# Antibody Fv replacements against a DNA ligase D phosphoesterase domain protein

The target was the DNA ligase D 3'-phosphoesterase domain-containing protein from Acidobacteriaceae.

Target sequence: MEAEPRRHVFRERAYAMKKHDATRLHYDLRLEWNGVLLSWALPVGPSCYAGVYREAIEMEDHRLAYLLFEGVHETGPIMRWDCGTWEPHPESDDAAGSLSRGILRFTLRGEKLKGSWTLTRTNARTSTSKPIWMLCKDRDAFAESRPGKCILEEQPNSITKKTMVQIVQAWTSPRDKHERQTKLFDM

Starting Fv, numbered sequentially along each chain: VH: EVQLVESGGGLVQPGGSLRLSCAASGYTFSDNVVHWVRQAPGKGLEWVGMIFVYNGNTRFNPNFKDRFTISADTSKNTAYLQMNSLRAEDTAVYYCATEDTRTFGFDYWGQGTLVTVSS VL: DIQMTQSPSSLSASVGDRVTITCKSSQSLYFSEHSVNYLAWYQQKPGKAPKLLIYWASKLQSGVPSRFSGSGSGTDFTLTISSLQPEDFATYYCQQVLADPLTFGQGTKVEIK

Structure prediction before any mutation:
Amino acid sequence: MEAEPRRHVFRERAYAMKKHDATRLHYDLRLEWNGVLLSWALPVGPSCYAGVYREAIEMEDHRLAYLLFEGVHETGPIMRWDCGTWEPHPESDDAAGSLSRGILRFTLRGEKLKGSWTLTRTNARTSTSKPIWMLCKDRDAFAESRPGKCILEEQPNSITKKTMVQIVQAWTSPRDKHERQTKLFDM
Amino acid sequence: EVQLVESGGGLVQPGGSLRLSCAASGYTFSDNVVHWVRQAPGKGLEWVGMIFVYNGNTRFNPNFKDRFTISADTSKNTAYLQMNSLRAEDTAVYYCATEDTRTFGFDYWGQGTLVTVSS
Amino acid sequence: DIQMTQSPSSLSASVGDRVTITCKSSQSLYFSEHSVNYLAWYQQKPGKAPKLLIYWASKLQSGVPSRFSGSGSGTDFTLTISSLQPEDFATYYCQQVLADPLTFGQGTKVEIK
């Protein structure tokens, strides 16, 4: 009998929200599930007000290796605006099934975004036939209650407090950037 | 400098088991992906699988999933390839490699370790 | 799974020659969100590990001589060595890195006359 391999026990699933200064500035939601990053592009970005719906365009799944990237990509600079963990609510415990049904309810444990959120697919599609979902903050203790607030304006910088300009200015080779980026997160 | 060093290769009988190690240094191990790639004598490169070290999730070439497992020990900066039920066709040099998170290129490779499955 | 096919399987050329190796994928490697093709090229010398030459089909890895270049998009890709040098004797592999399982071409052996 061969020995049992050492395996990691239960792990929390990774979450990231990227800010991408492409042709149009937008945000990208990444949710780790079954070895890939489930992905939506948010042209306006998330809102922390309960009952506010923000467009979320379903995108191709990304390889996990992309999770921690911050730097300059072919389409423009990319910031790790938020990061942390996520988990689906019990009724959405199979994310693949939830995607098929067009509703995913989940909890975020980010540095910036927290609490319960819902993604709901609409009947609409982009001009390139990508499904359009709506992202909504659910009513809970983490919903914003103060008038006139926008987390995207109040906390515009990377999780390590860099501006997009600073990210571009510090950009180096992939390996040098990786080492530098890791040190910033450790601080 | 990024360095990867494989070890644990050797001669093993058919049906046997072997665990390979990939010791990493010069980068943040826990924030990266470790791949295993093999090359049978005179043949091309074949992707075996990978581990996302951050959370322990793995992906495999379907041909190996039931016989091989991949794990990592972040306290030792080491990834492992556990090979079970070995066959003669598993004879190969086994490499570990890192993946650049932007480009997906395998930018650093170990020197390889030879596994020979023979009676 | 995405199949990768290289041609030729081998070639012989003289120092100074322009060498072209092709790679074809069974599915497009273009990723529209990033506007890149997820194809890599590697050089492997006998008894050594592969060395990354090209990423995103056309971008030169740091430290790789400028005589190497990559081109192509979608399913058809080319590695070019503009002026072959004695140290370029090796086997060259393409690899798709768009989707798991990751796959390599079968290799092209370049022999110098």
């Amino acid at each position: 009998m061969e020995a049992e391999p050492r395996r990691h026990v239960f792990r929390e699933r990774a979450y990231a929200m990227k800010k991408h200064d492409a042709t149009r500035l937008h945000y990208d939601l990444r949710l780790e599930w079954n070895g890939v990053l489930l992905s939506w592009a948010l042209p306006v970005g998330p809102s922390c007000y309960a009952g506010v719906y923000r467009e979320a365009i379903e995108m191709e799944d990304h390889r996990l290796a992309y999770l921690l990237f911050e730097g300059v990509h072919e389409t423009g600079p990319i910031m790790r605006w938020d990061c942390g963990t996520w988990e689906p609510h019990p009724e959405s415990d199979d994310a693949a099934g939830s995607l098929s049904r067009g509703i995913l309810r989940f909890t975020l444990r980010g540095e910036k975004l927290k609490g319960s959120w819902t993604l709901t697919r609409t009947n609409a599609r982009t001009s390139t036939s990508k499904p359009i979902w709506m992202l909504c903050k659910d009513r809970d203790a983490f919903a914003e209650s103060r008038p006139g607030k926008c987390i995207l304006e109040e906390q515009p910088n990377s999780i390590t407090k860099k501006t997009m300009v600073q990210i571009v200015q510090a950009w180096t080779s992939p390996r040098d950037k990786h080492e530098r980026q890791t040190k910033l997160f450790d601080m | 400098e990024v360095q990867l060093v494989e070890s644990g290769g050797g001669l093993v009988q058919p049906g046997g088991s072997l665990r390979l190690s990939c010791a990493a240094s010069g980068y943040t191990f826990s924030d990266n992906v470790v791949h295993w790639v093999r090359q049978a004598p005179g043949k091309g490169l074949e992707w075996v699988g990978m581990i996302f070290v951050y959370n322990g999730n793995t992906r495999f070439n379907p041909n190996f999933k039931d016989r091989f497992t991949i794990s990592a020990d972040t306290s030792k900066n080491t990834a492992y390839l556990q090979m079970n039920s070995l066959r003669a066709e598993d004879t190969a040099v086994y490499y570990c490699a890192t993946e650049d998170t932007r480009t997906f290129g395998f930018d650093y490779w170990g020197q390889g370790t030879l596994v020979t499955v023979s009676s | 799974d995405i199949q990768m096919t290289q041609s030729p399987s081998s070639l012989s050329a003289s120092v100074g020659d322009r060498v072209t190796i092709t790679c074809k994928s069974s599915q497009s490697l273009y990723f529209s969100e990033h506007s890149v093709n997820y194809l890599a090229w590697y050089q492997q010398k006998p008894g050594k590990a592969p060395k990354l030459l090209i990423y995103w089909a056309s971008k030169l890895q740091s430290g790789v001589p400028s005589r190497f270049s990559g081109s192509g998009s979608g399913t058809d890709f080319t590695l070019t060595i503009s002026s072959l040098q004695p140290e370029d004797f090796a086997t060259y592999y393409c690899q798709q890195v768009l989707a798991d399982p990751l796959t390599f071409g079968q290799g092209t052996k370049v022999e110098i006359k």

All structures and binding outcomes here came from computation, and none was measured.

## 1. Heavy Asp100Tyr

Heavy Asp100, in CDR-H3, had no steady contact with the target. With tyrosine there, predicted binding was far weaker than for the starting baseline. The mutant could not be placed reliably on the target. The aspartate may have supported the loop's shape.

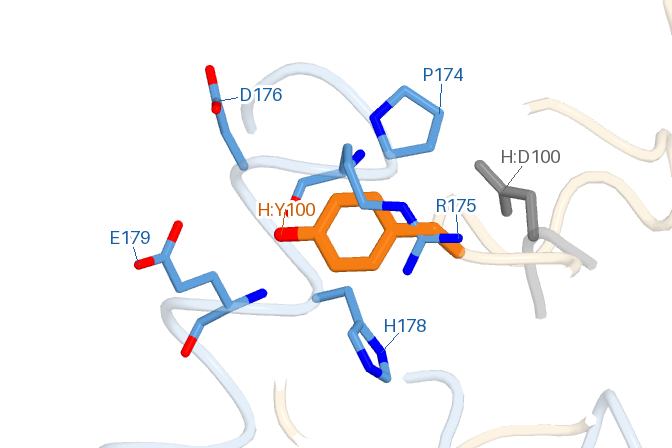
Heavy Asp100Tyr overlaid on the baseline pose near target Pro174, Arg175 and His178, with the old side chain gray, the new one orange and target residues blue. Only one of the repeated predictions is pictured each time, with dashes for its possible hydrogen bonds; the text counts only contacts that most of the models share.

## 2. Heavy Phe52Glu

Glutamate replaced a CDR-H2 phenylalanine that rested against target Leu64 and Leu67. Computed binding went down sharply, and no dependable pose emerged. Burying a charge against these leucines was probably costly.

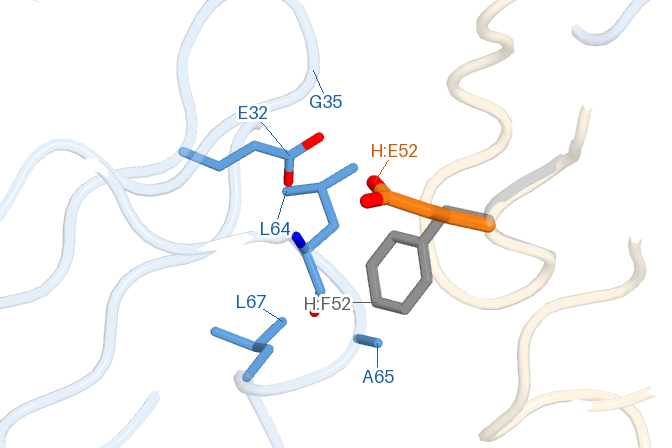
Heavy Phe52Glu overlaid on the baseline pose beside target Glu32, Leu64 and Leu67.

## 3. Heavy Asp100Thr

Heavy Asp100, without a regular target partner, became the small, polar threonine. Predicted affinity was much lower, and the binding geometry was uncertain. Bulk alone therefore seemed unlikely to explain the tyrosine result; the loop may have needed aspartate's charge or hydrogen bonding.

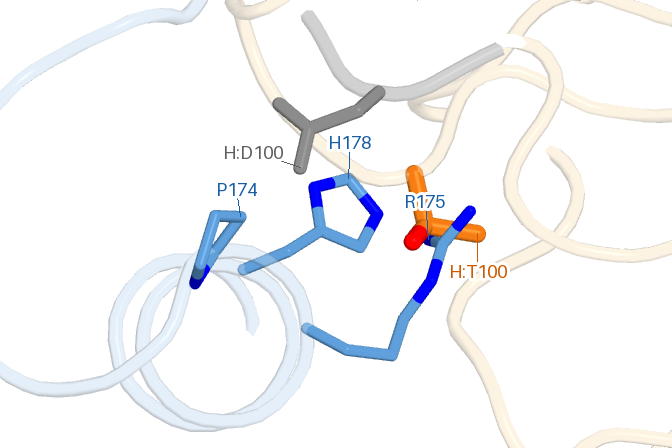
Heavy Asp100Thr superimposed on the baseline pose near target Pro174, Arg175 and His178.

## 4. Heavy Asp100Ile/light Asp100Glu

This mutant put isoleucine at the noncontacting heavy Asp100 and lengthened light Asp100, a CDR-L3 residue salt-bridged to target Arg63. The modelled interface deteriorated severely, leaving no trustworthy pose. Losing the heavy-chain aspartate could have accounted for that, so the light-chain glutamate could not be judged separately.

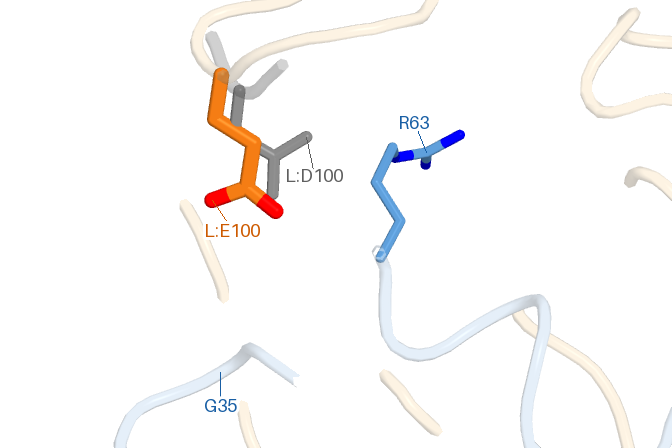
Light Asp100Glu laid onto the baseline pose with target Gly35 and Arg63.

## 5. Light Phe31Tyr

Light Phe31, in CDR-L1, lay against target Glu60 and His62. Adding a hydroxyl to its ring was predicted to weaken binding greatly. New contacts could not be assigned with confidence. The site may have lacked room or a hydrogen-bond partner for the polar tip.

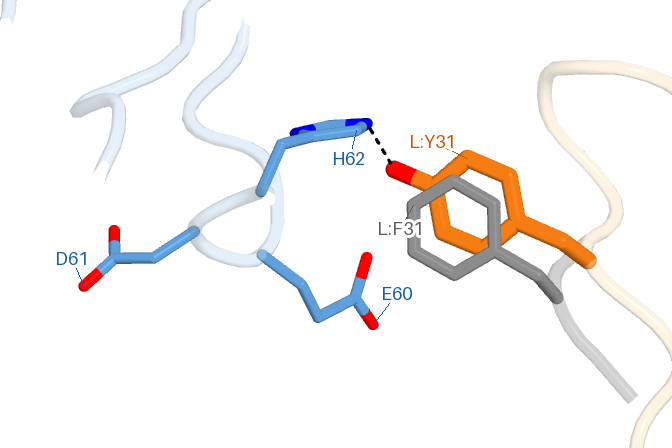
Light Phe31Tyr beside target Glu60, Asp61 and His62.

## 6. Heavy Glu99Val

Valine replaced heavy Glu99, which formed a salt bridge from CDR-H3 to target Arg63. Predicted binding was much weaker, with no reliable placement of the Fv. A likely cause was that a short hydrocarbon side chain could not balance the arginine's charge.

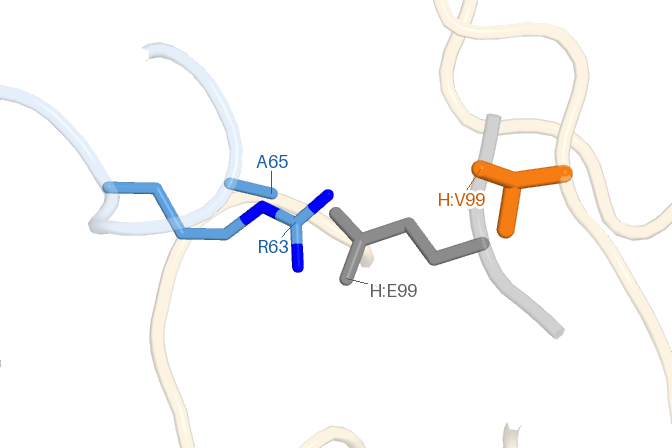
Heavy Glu99Val with target Arg63 and Ala65.

## 7. Light Phe31Ile

The light Phe31 ring, packed against target Glu60 and His62, gave way to branched isoleucine. Predicted affinity was lower. In a shifted pose, isoleucine still touched target Glu60 but no longer His62, suggesting that a flat ring suited the histidine better.

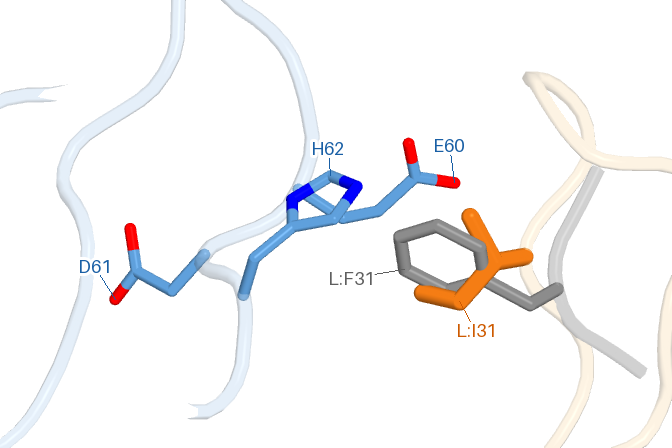
Light Phe31Ile near target Glu60, Asp61 and His62.

## 8. Heavy Glu99Asn

Heavy Glu99, a salt-bridge partner of target Arg63, became the shorter, neutral asparagine. Computed binding went down steeply, and the pose was unresolved. Together with the valine result, this suggested that the position needed glutamate's charge, its reach or both.

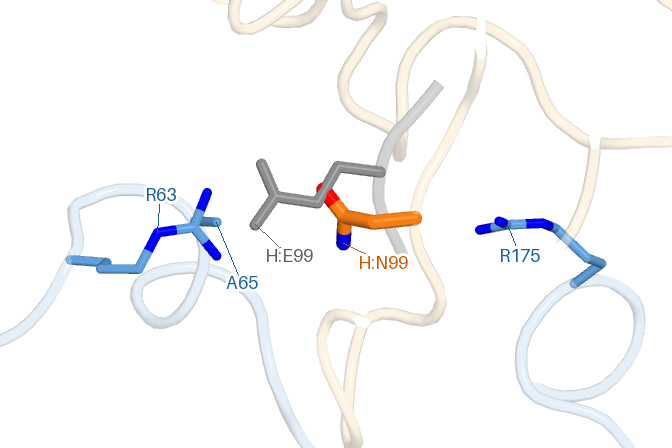
Heavy Glu99Asn with target Arg63, Ala65 and Arg175.

## 9. Heavy Thr101Pro

Proline replaced heavy Thr101, a CDR-H3 residue in contact with target Ala65. The modelled interface improved, and this mutant became the baseline.

Proline kept that contact while the pose moved. Heavy Tyr54 now met target Leu67, heavy Asn55 hydrogen-bonded to the backbone of target Glu12, and heavy Asn57 reached target Arg11. Heavy Phe104 lost touch with target Ala65. By restricting the backbone, proline may have held CDR-H3 in a shape that brought CDR-H2 closer to the target.

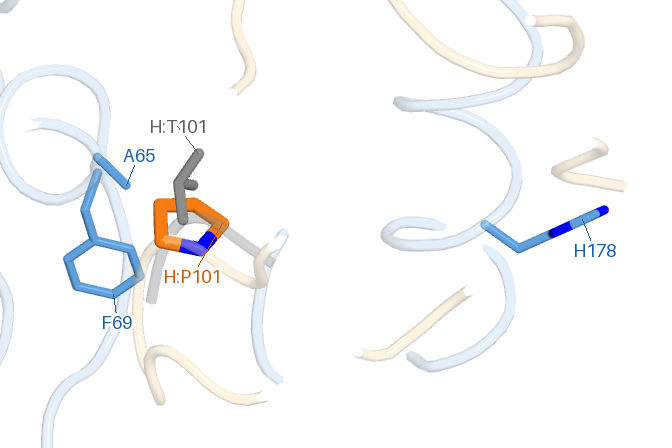
Heavy Thr101Pro among target Ala65, Phe69 and His178.

## 10. Light Phe31Asp

Aspartate took the place of the light Phe31 ring beside target Glu60 and His62. Predicted binding was weaker than for the new baseline.

The aspartate only grazed target His62, and the pose shifted. Light Ser32 and Glu33 lost their backbone hydrogen bonds to target Glu60, although light Lys59 gained a salt bridge to target Glu74. Lost ring packing and repulsion from target Glu60 probably unsettled CDR-L1.

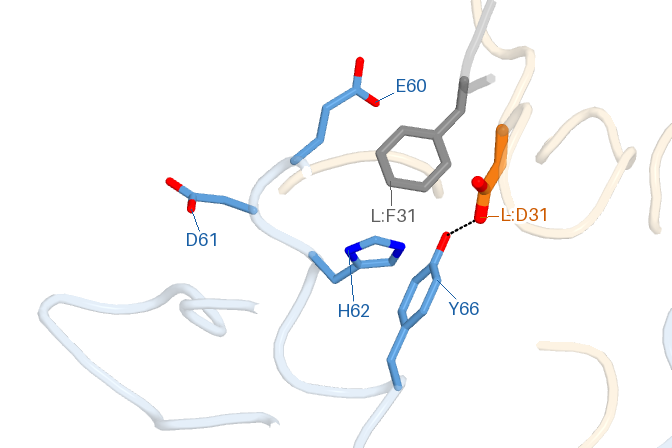
Light Phe31Asp with target Glu60, Asp61, His62 and Tyr66.

## 11. Heavy Asn57Ser

Heavy Asn57, in CDR-H2, touched target Arg11 and hydrogen-bonded to target Glu32. With serine there, predicted affinity was higher, and the replacement joined the baseline. Serine kept the hydrogen bond but gave up the arginine contact. The contacts alone did not explain the gain; a shorter donor may have bonded with less strain.

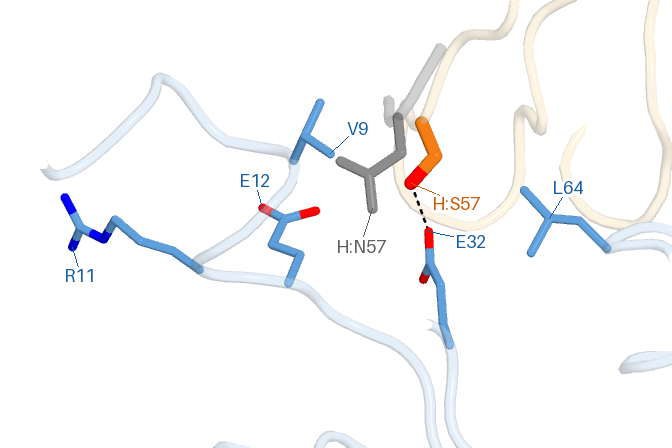
Heavy Asn57Ser near target Arg11, Glu32 and Leu64.

## 12. Heavy Val34Met/Ser57Thr

Methionine replaced heavy Val34, a CDR-H1 residue with no persistent target contact, and threonine replaced heavy Ser57, which hydrogen-bonded to target Glu32. Computed binding was essentially unchanged, so the baseline stayed.

Methionine likewise made no steady contact. In an altered pose, threonine kept the hydrogen bond and touched target Leu64, while heavy Tyr54 reached target Ala14. Either small hydroxyl residue seemed acceptable, though the two replacements could have offset each other.

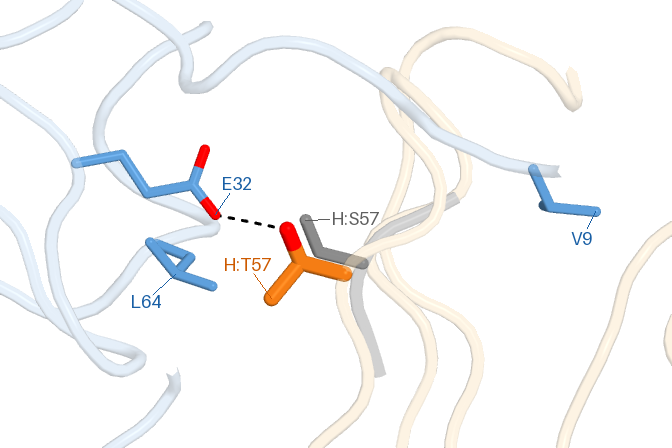
Heavy Ser57Thr with target Val9, Glu32 and Leu64.

## 13. Heavy Gly56Tyr

Heavy Gly56, in CDR-H2, had no stable target contact. Tyrosine left predicted affinity about the same and was not carried forward. It merely brushed target His8, probably sitting at the rim, where bulk added little and cost little.

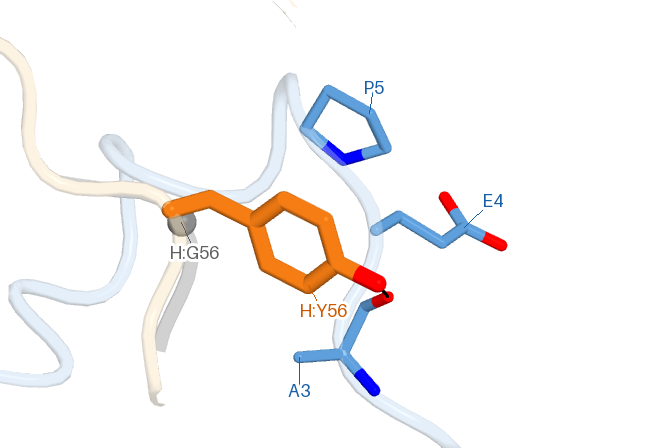
Heavy Gly56Tyr with target Ala3, Glu4 and Pro5.

## 14. Heavy Val33Ile/Phe104Glu

Isoleucine replaced heavy Val33, which touched target Ala65 from CDR-H1, and glutamate replaced heavy Phe104, which lay against target Arg63 and Tyr66 from CDR-H3. The pair was predicted to weaken binding greatly.

Isoleucine contacted target Ala65 and Leu68, and glutamate traded the ring's packing for a salt bridge to target Arg63. As the pose moved, heavy Asn55 lost its hydrogen bond to the target Glu12 backbone, heavy Glu99 left target Ala65, and heavy Arg102 left target Phe69. Lost aromatic packing plausibly outweighed the new charge pair, but neither replacement was tested alone.

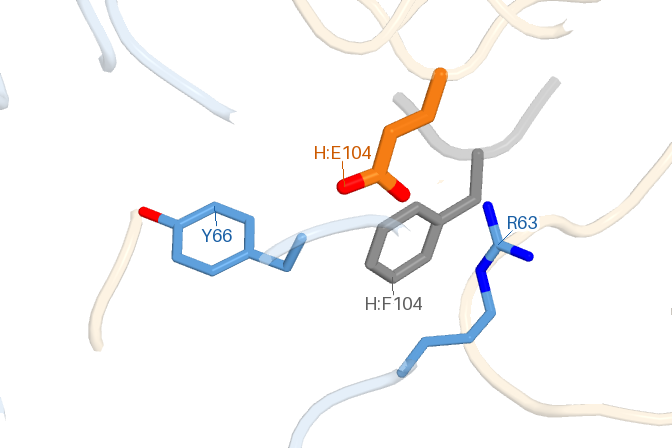
Heavy Phe104Glu beside target Arg63 and Tyr66.

## 15. Heavy Phe52Leu/light His34Phe

Leucine replaced heavy Phe52, then packed against target Leu64, Leu67 and Leu68. Phenylalanine replaced light His34, a CDR-L1 residue touching target Tyr66 and His73. Predicted binding was stronger, and both replacements were kept.

The leucine only skimmed target Leu64 and Leu67, whereas light Phe34 retained the histidine's partners and added target Thr75. With a change in pose, heavy Phe104 regained target Ala65, and heavy Arg59 exchanged a hydrogen bond to the target Asn34 backbone for packing against target Leu64. The more hydrophobic light-chain ring may have fitted better, or the smaller leucine may have let the Fv resettle; their contributions were not separated.

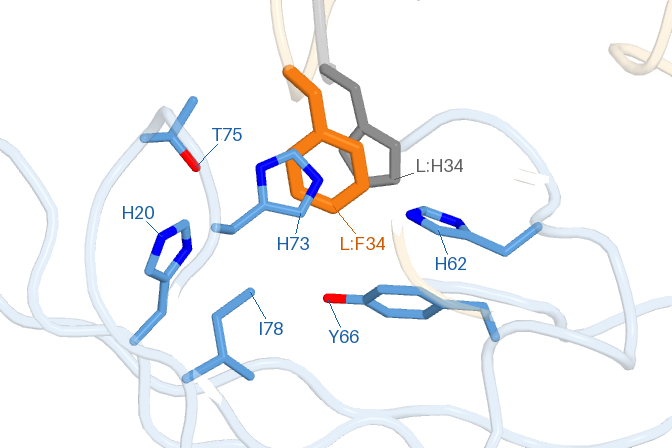
Light His34Phe among target His62, Tyr66, His73 and Thr75.

## Final design and target preferences

The best design carried heavy Phe52Leu/Asn57Ser/Thr101Pro and light His34Phe. Its predicted affinity was far higher than the starting Fv's, and its interface was modelled with confidence.

Final sequence: VH: EVQLVESGGGLVQPGGSLRLSCAASGYTFSDNVVHWVRQAPGKGLEWVGMILVYNGSTRFNPNFKDRFTISADTSKNTAYLQMNSLRAEDTAVYYCATEDPRTFGFDYWGQGTLVTVSS VL: DIQMTQSPSSLSASVGDRVTITCKSSQSLYFSEFSVNYLAWYQQKPGKAPKLLIYWASKLQSGVPSRFSGSGSGTDFTLTISSLQPEDFATYYCQQVLADPLTFGQGTKVEIK

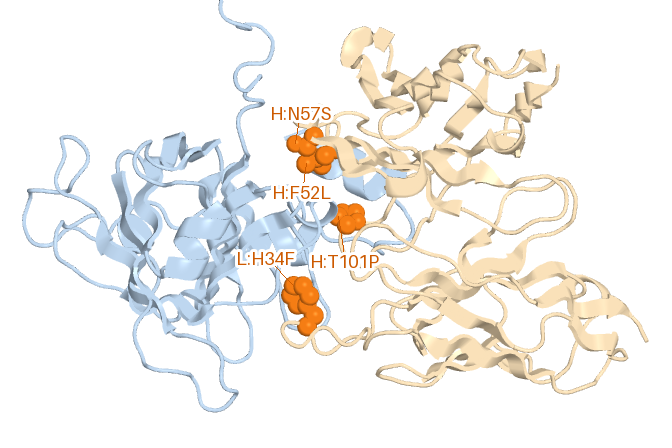
The final complex, with the target pale blue, the binder pale orange and side chains differing from the start as orange spheres.

The predictions favored surrounding target Arg63 with acids at heavy Glu99 and light Asp100 and with nonpolar packing from heavy Phe104 and light Leu102. In CDR-L1 they favored phenylalanine at light 31, against target Glu60 and His62, next to the untested polar contacts of light Ser32 and Glu33. Proline was preferred at heavy 101, as was a small hydroxyl residue at heavy 57 facing target Glu32. Light Phe34 and heavy Leu52 were favored as a pair.

The predictions argued against neutralizing heavy Glu99, putting tyrosine, isoleucine or aspartate at light 31, and placing an acid at heavy 52 or, less certainly, heavy 104. They also favored keeping heavy Asp100, even though it had no steady contact with the target.